Interviewer: What is the starting design, and how does it sit on its target?

Designer: It is a helical minibinder of 73 residues, whose second and third helices lie against a helical face of a LemA family protein from Cytophagales. All structures and binding effects here are computed, not measured.

Target sequence: MKRFQSVCWICLIGALGAGSGCVQQKANEKSASFSLTDSLTEVYLNLQDSILTSWNLMINDDNKKIKAMHNLVHELQVTGQFDAEKLKTLDHRIDQLKRIRYTPKSIVNADVVDEYDFASNSLVTELVVLAESHSAYAYNTTMQGLVEEIRMAEQRIENYRATYDAVVNQYNKFILVNKEHMKEIDNSSSVEKKPVFEMVSE

Starting binder sequence: ASEGEIQAVLAEFEPVLAELIRQGGGSPKLEPLAEQAIRELASRFPLTPREAADLWERGAKIFIRLRREYRRQ

Folding the sequences together gives this model.
Amino acid sequence: MKRFQSVCWICLIGALGAGSGCVQQKANEKSASFSLTDSLTEVYLNLQDSILTSWNLMINDDNKKIKAMHNLVHELQVTGQFDAEKLKTLDHRIDQLKRIRYTPKSIVNADVVDEYDFASNSLVTELVVLAESHSAYAYNTTMQGLVEEIRMAEQRIENYRATYDAVVNQYNKFILVNKEHMKEIDNSSSVEKKPVFEMVSE
Amino acid sequence: ASEGEIQAVLAEFEPVLAELIRQGGGSPKLEPLAEQAIRELASRFPLTPREAADLWERGAKIFIRLRREYRRQ
């Protein structure tokens, strides 16, 4: 949280430097230009770190949801109350989630995100219905706890995606605003806008 | 079950999903109905649990594609 506020402060300093771009070509301003470049580089690296961190936090939370789903299927299996083949099918469907899950690049394709969300939401719905219909659900604190974990993870998805999108939008704005300095900051051919979950079609 | 049998099931499934989408007007609230339709159709065939899961995944891909195509008209 303090680190996020520091990034915003540094961006304001960088914006002031960008406003002085025409003056940066004078010989007497080379030391000011180097100081500006160092500040912009720090903001750039912090934005990249924030993108990676926000992505990993989101994915780690999703992995916990998937593990809770597996644990819930196992809990349902050991009770013997439901059809064993049905539970095995659900377990295989859960196994598919990590393979079909979106990546930072693939979210540009809304079908990839929609497919994952459809698969995950369908599993959550069925698993919760099975658990809550279980004759001992009211007394099974393990099963209740797993259902709660899954529901809470479902409630966090929108916030994780919004947090990720916010950092990526800051990055995309930064590279646009500072494009005249980007060769000095990062001379790689990979400096491009990154997709967000709330995409605007080009 | 063979790939040929799975493809035959999916070929029967695609018109069902297309009609579901048409009747629901492409509403985002079709997902529970589509999930139920995929599961119900798969249950009519003697599939192993892995085969049933694979069929569900392939049916889901078809549903998402058809829904997006409908929304584009």

Binder residues Glu31, Glu35, Ile38, Trp56, Ala60, Phe63 and Ile64 surround the target's Phe118. The third helix runs from Pro49, beside target Glu85, Lys88 and Thr89, to Arg67 and Arg68, which face the acidic patch of target Asp111 and Asp114.

Interviewer: What does p.Glu35Met do in the first round?

Designer: It is predicted to bind far worse. Binder Glu35 rests against target Phe118 and Ser122, close to the like charge of Glu126. Methionine removes that repulsion, yet no reliable placement of the binder emerges. The position may need a polar group, although the contacts leave the cause open.

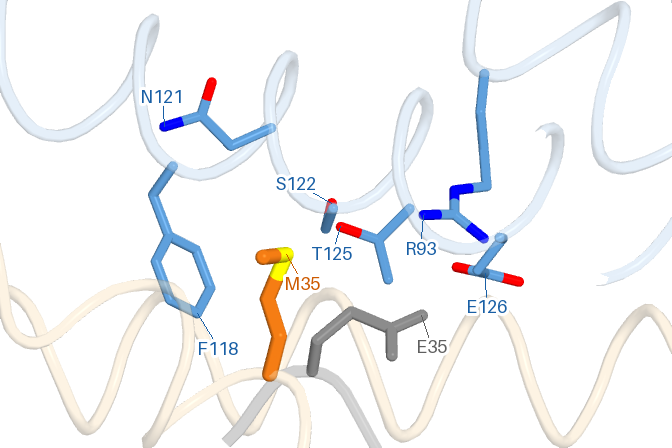
The replacement p.Glu35Met near target Phe118, Ser122 and Glu126, with the old side chain gray, the new one orange and target residues blue. Only one of the repeated predictions is pictured each time, with dashes for its possible hydrogen bonds; some don't hold up in repeat predictions, and the text doesn't count them.

Interviewer: And p.Trp56Phe?

Designer: Predicted binding is far worse. The smaller ring still meets target Arg93, Phe118 and Ser122 but no longer reaches Ala119. Binder Glu35 also leaves Phe118, and Ala53 and Asp54 lose their hydrogen bonds to target Gln96. With these neighbours, shrinking the ring seems to unsettle the fit.

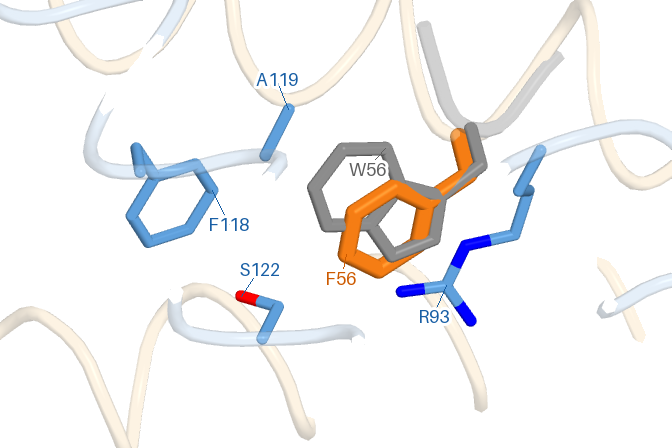
The replacement p.Trp56Phe among target Arg93, Phe118, Ala119 and Ser122.

Interviewer: How about p.Glu31Tyr + p.Ala53Gly + p.Lys61Met?

Designer: That combination is expected to bind far worse, and its position on the target is uncertain. It alters a Phe118 contact at binder position 31 and removes Lys61's salt bridge to target Glu115. Glycine also strips away the methyl group facing target His92 and Arg93, and tends to loosen helices. Any of these could be responsible.

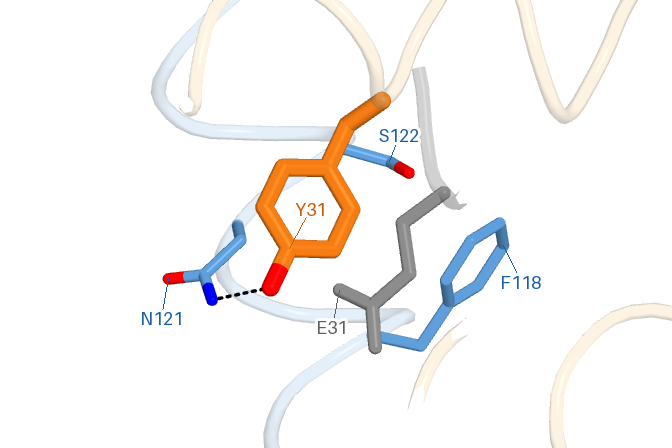
The replacement p.Glu31Tyr beside target Phe118, Asn121 and Ser122.

Interviewer: What comes of p.Ala60Tyr + p.Lys61Arg + p.Arg67Asn?

Designer: The prediction is far worse binding, with no trustworthy arrangement. Tyrosine may be too bulky where binder Ala60 meets target Phe118. Arginine keeps the charge at 61, but neutral asparagine cannot reproduce Arg67's salt bridge to target Asp114. Their effects cannot be separated.

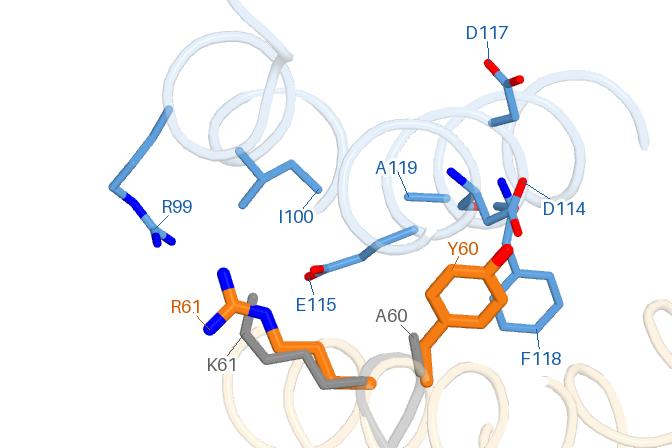
The replacements p.Lys61Arg + p.Ala60Tyr, overlaid on the earlier pose near target Glu115 and Phe118.

Interviewer: And p.Arg39Tyr + p.Ala53Ser + p.Ile64Arg?

Designer: This variant is also predicted to bind far worse and finds no convincing fit. Binder Arg39 can pair with target Glu126, whereas tyrosine has no charge to offer. Serine adds polarity at 53. Arginine might suit the acids around 64, but it displaces an isoleucine that also touches Phe118. The starting design remains the best design so far.

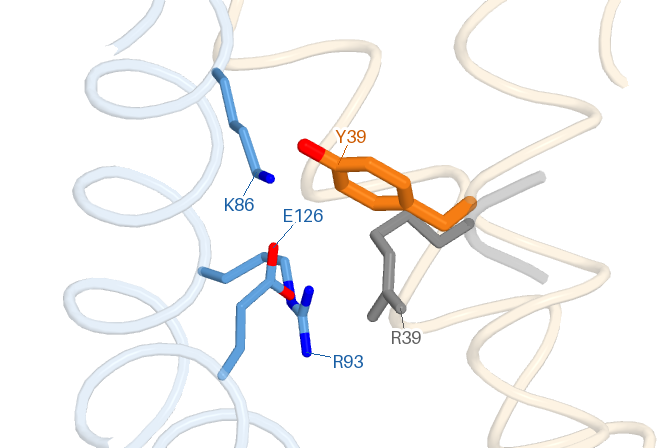
The replacement p.Arg39Tyr, overlaid on the earlier pose near target Lys86, Arg93 and Glu126.

Interviewer: What happens with p.Glu57Leu?

Designer: It is predicted to bind better and becomes the best design so far. Binder Glu57 forms a hydrogen bond with target Gln96 and a salt bridge with Arg99, but sits near the negative Glu115. Leucine gives up those bonds and lies against Gln96 and Ile100. Elsewhere, binder Glu35 leaves Phe118 and Arg67 loses its bridge to Asp114. Covering a hydrophobic patch and relieving repulsion apparently outweigh the losses.

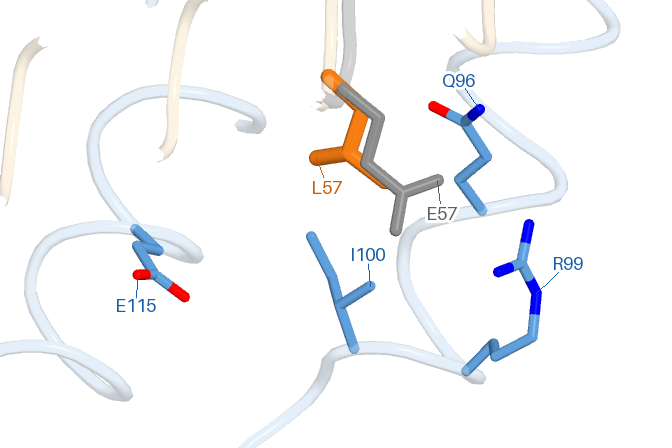
The replacement p.Glu57Leu among target Gln96, Arg99, Ile100 and Glu115.

Interviewer: With Leu57 in place, what about p.Glu35Lys + p.Pro49Gly + p.Trp56Lys?

Designer: Binding is modelled as far worse, and the complex is poorly defined. In the best design so far, binder Glu35 pairs with target Arg93, and Trp56 lies against the same arginine. Lysines at both positions would probably repel it. Glycine also removes the proline ring that meets target Glu85, Lys88 and Thr89.

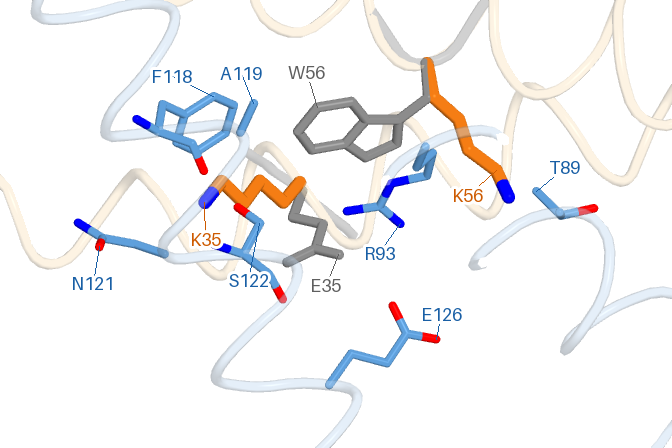
The replacements p.Glu35Lys + p.Trp56Lys, overlaid on the earlier pose near target Arg93, Phe118 and Ser122.

Interviewer: And p.Glu35Gln + p.Trp56Leu + p.Lys61Leu?

Designer: Far worse binding is predicted here too, without a dependable placement. Glutamine resembles glutamate but lacks the charge to pair with target Arg93. Leucine offers less surface than Trp56 does to target Phe118, and at 61 it puts a nonpolar group beside Glu115. Which matters most is unclear.

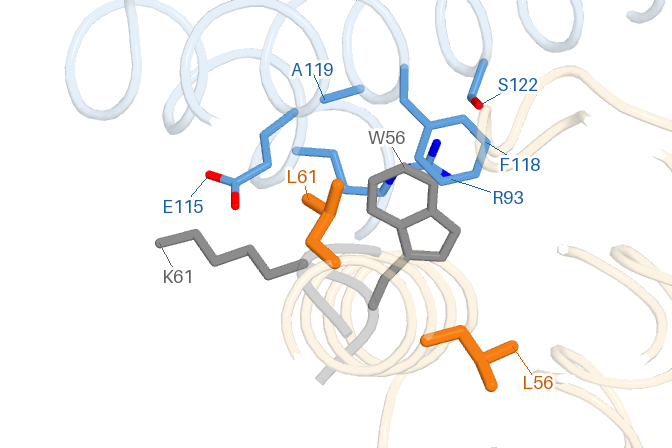
The replacements p.Trp56Leu + p.Lys61Leu, overlaid on the earlier pose near target Arg93, Glu115 and Phe118.

Interviewer: How does p.Glu31Leu + p.Leu57His + p.Arg68Glu fare?

Designer: It is expected to bind far worse, with no settled position. Binder Arg68 forms salt bridges with target Asp111 and Asp114, so reversing its charge plausibly turns attraction into repulsion. However, histidine also makes the Ile100 contact more polar, and leucine changes the residue beside Phe118.

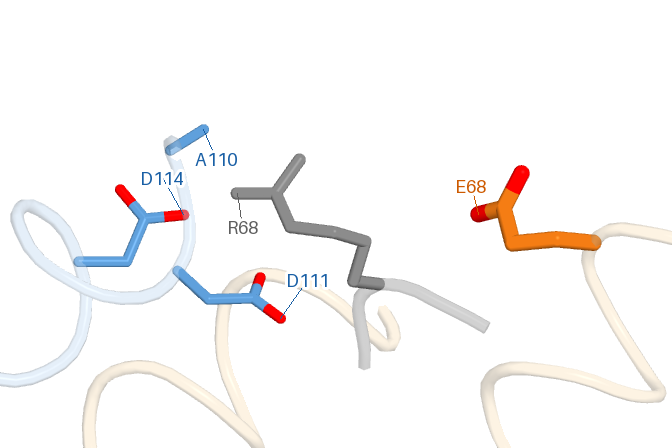
The replacement p.Arg68Glu, overlaid on the earlier pose near target Ala110, Asp111 and Asp114.

Interviewer: What about p.Glu31Ala alone?

Designer: That single replacement is predicted to bind far worse, leaving the binder's placement in doubt. Glu31 lies against target Phe118, and alanine may be too short to do so. The variants with tyrosine or leucine here carry other replacements, so they cannot show whether size or charge matters.

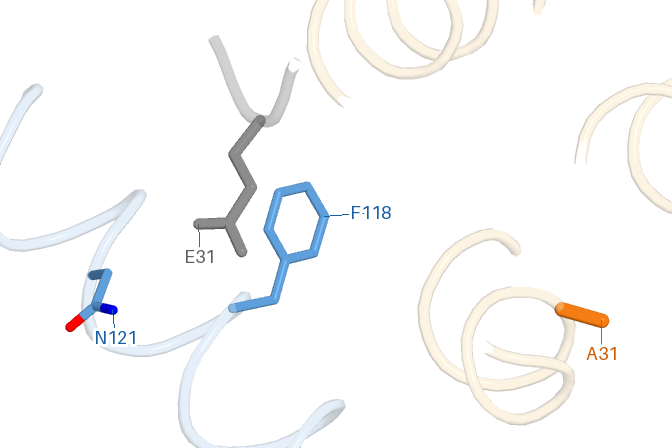
The replacement p.Glu31Ala, overlaid on the earlier pose near target Phe118 and Asn121.

Interviewer: What does p.Arg50Glu + p.Trp56Phe + p.Ala60Val give?

Designer: Better predicted binding, so this is now the best design so far. Binder Glu50 keeps the contact with target His92. Phe56 touches Arg93 and Ser122 but not Phe118 or Ala119, while Val60 meets Phe118. Binder Ala34 and Glu35 move onto that ring as Ile38 and Ile64 leave it. Glu35 loses its salt bridge to Arg93, and Lys61 regains one to Glu115.

On the starting design, p.Trp56Phe alone is unfavorable, so context seems to matter. The larger valine may compensate for the smaller ring one helical turn away, but Glu50 and Leu57 also differ from that round.

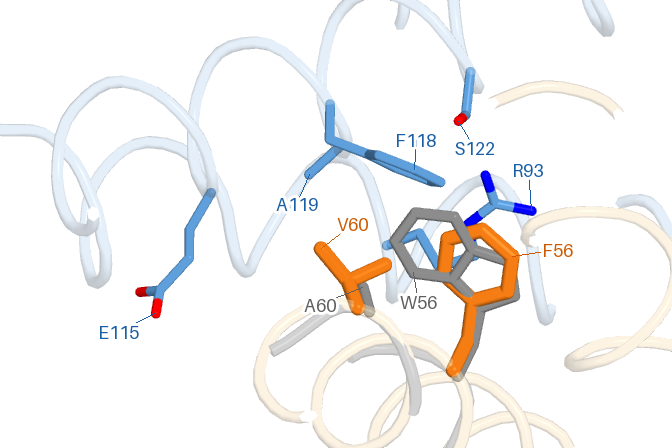
The replacements p.Trp56Phe + p.Ala60Val among target Arg93, Glu115, Phe118 and Ser122.

Interviewer: And p.Glu50Asp?

Designer: It is predicted to bind about the same, so Glu50 stays. The shorter acid still touches target His92 and adds a hydrogen bond to it. That bond may merely replace one with water, which would explain the lack of benefit.

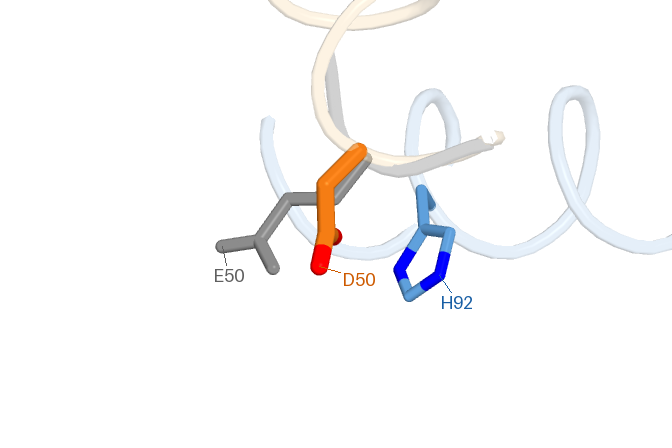
The replacement p.Glu50Asp beside target His92.

Interviewer: What of p.Ala34Lys + p.Asp54Phe + p.Leu57Ala?

Designer: Computed binding is far worse, and no clear fit appears. Lysine may crowd the spot where binder Ala34 meets target Phe118. Phenylalanine cannot supply Asp54's side-chain hydrogen bond to target Gln96, and alanine probably falls short of Ile100. No single cause stands out.

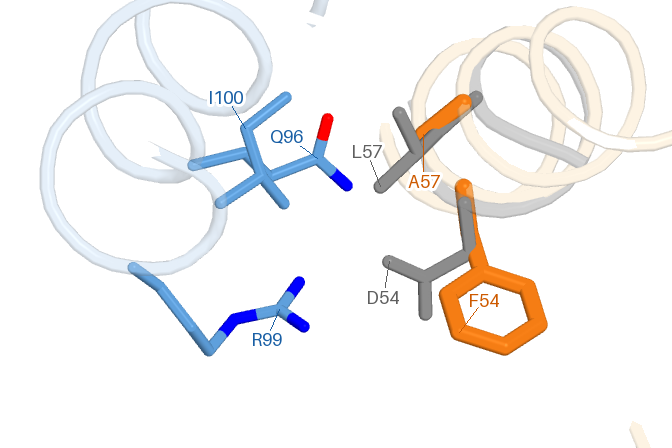
The replacements p.Leu57Ala + p.Asp54Phe, overlaid on the earlier pose near target Gln96, Arg99 and Ile100.

Interviewer: How does p.Ala53Glu turn out?

Designer: It is predicted to bind far worse. Glutamate gains a salt bridge to target Arg93, but the His92 contact and the backbone hydrogen bond to Gln96 disappear. Binder Phe56 now reaches Phe118 and Ala119, and Val60 reaches Glu115. Meanwhile, binder Glu35 parts from Ser122, Arg39 from Glu126 and Pro49 from Glu85. The longer side chain seems to shift the binder, costing more than the new bridge provides.

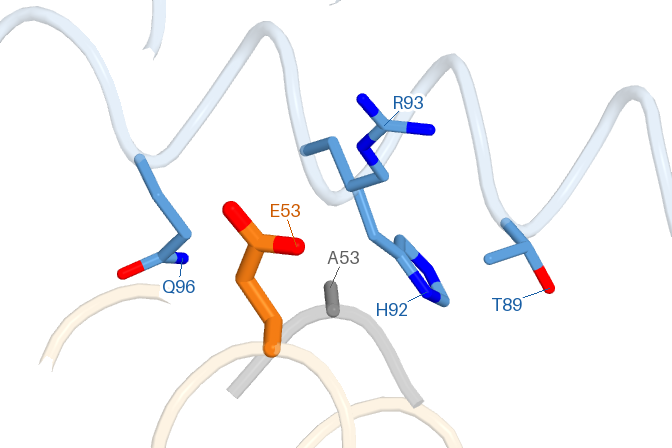
The replacement p.Ala53Glu among target Thr89, His92, Arg93 and Gln96.

Interviewer: And p.Pro15Arg + p.Glu35Asp + p.Arg39Lys?

Designer: This one is expected to bind better and takes over as the best design so far. Binder Asp35 keeps the Phe118 contact and a hydrogen bond to target Ser122, while no longer sitting close to Glu126. Lys39 retains the salt bridge to Glu126 and adds a hydrogen bond to Ser122, despite approaching the positive Arg93. Phe56 also regains Phe118.

Position 15, in the first helix, has no lasting target contact before or after, though removing proline could steady that helix. Reduced acid repulsion is another possibility, but no replacement earns the credit alone.

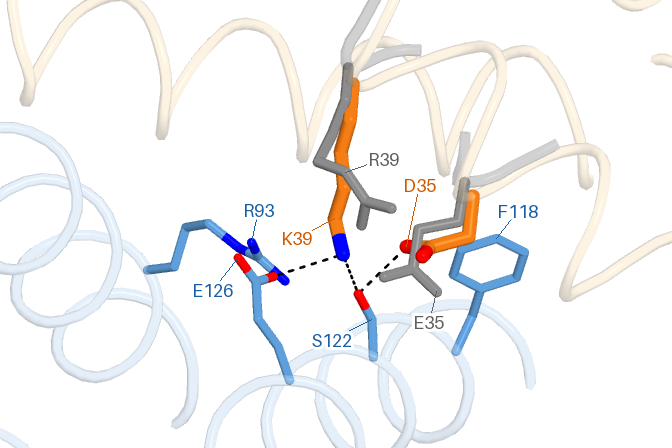
The replacements p.Glu35Asp + p.Arg39Lys among target Arg93, Phe118, Ser122 and Glu126.

Interviewer: What happens with p.Ala52Gln + p.Leu57Asn + p.Lys61Tyr?

Designer: The result is far worse predicted binding, with the binder in a different pose. Binder Asn57 leaves target Gln96 and Ile100, touching Ile59 and hydrogen bonding to Trp55 and the backbone of Tyr102. Tyr61 has no bridge to Glu115 and only grazes target Asn56. Gln52 loses alanine's faint contact with Thr89. Removing a hydrophobic contact and a charge pair together may release the original fit.

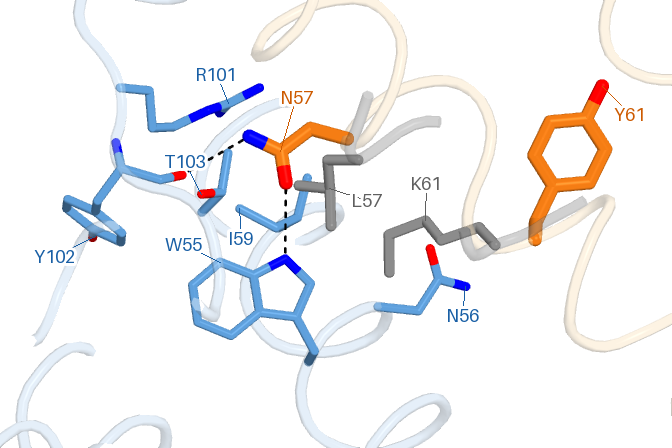
The replacements p.Leu57Asn + p.Lys61Tyr near target Trp55, Asn56, Ile59 and Tyr102, with the earlier binder overlaid on the variant's pose.

Interviewer: Which design is best overall?

Designer: The one carrying p.Pro15Arg + p.Glu35Asp + p.Arg39Lys + p.Arg50Glu + p.Trp56Phe + p.Glu57Leu + p.Ala60Val. It is predicted to bind far better than the start, and its interface is modelled with confidence.

Final binder sequence: ASEGEIQAVLAEFERVLAELIRQGGGSPKLEPLADQAIKELASRFPLTPEEAADLFLRGVKIFIRLRREYRRQ

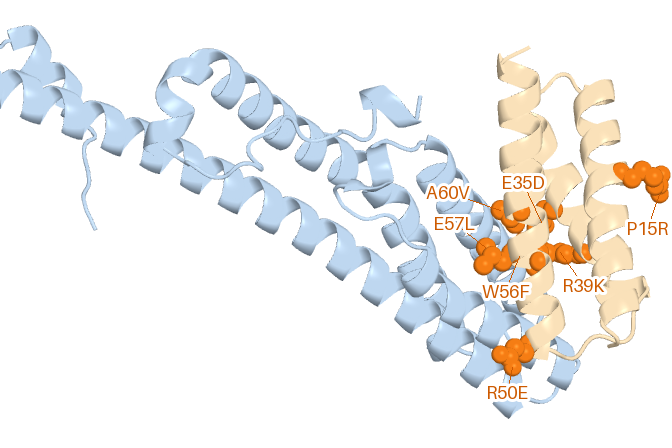
The whole final complex, with the target pale blue, the binder pale orange and side chains that differ from the start as orange spheres.

Interviewer: So what does this target want from a binder?

Designer: The predictions favor a close fit around target Phe118, supplied by binder Glu31, Ala34, Asp35, Phe56, Val60 and Phe63. Aromatic size at 56 appears to depend on its neighbours. They also favor leucine at 57 against target Ile100, small alanine at 53 against His92 and Arg93, and an acid at 35 near Ser122. Either acid serves at 50.

The favored design keeps Pro49 against target Thr89, Asp54 bonded to Gln96 and Ile64 along the acidic patch. Its positive residues at 39, 61, 67 and 68 meet target Glu126, Glu115, Asp114 and Asp111, respectively, although these positions are only varied in combinations.

The clearest replacements to avoid are alanine at 31, methionine at 35 and glutamate at 53. An extra salt bridge or hydrogen bond does not by itself improve predicted binding, and seems to matter less than preserving the surrounding fit.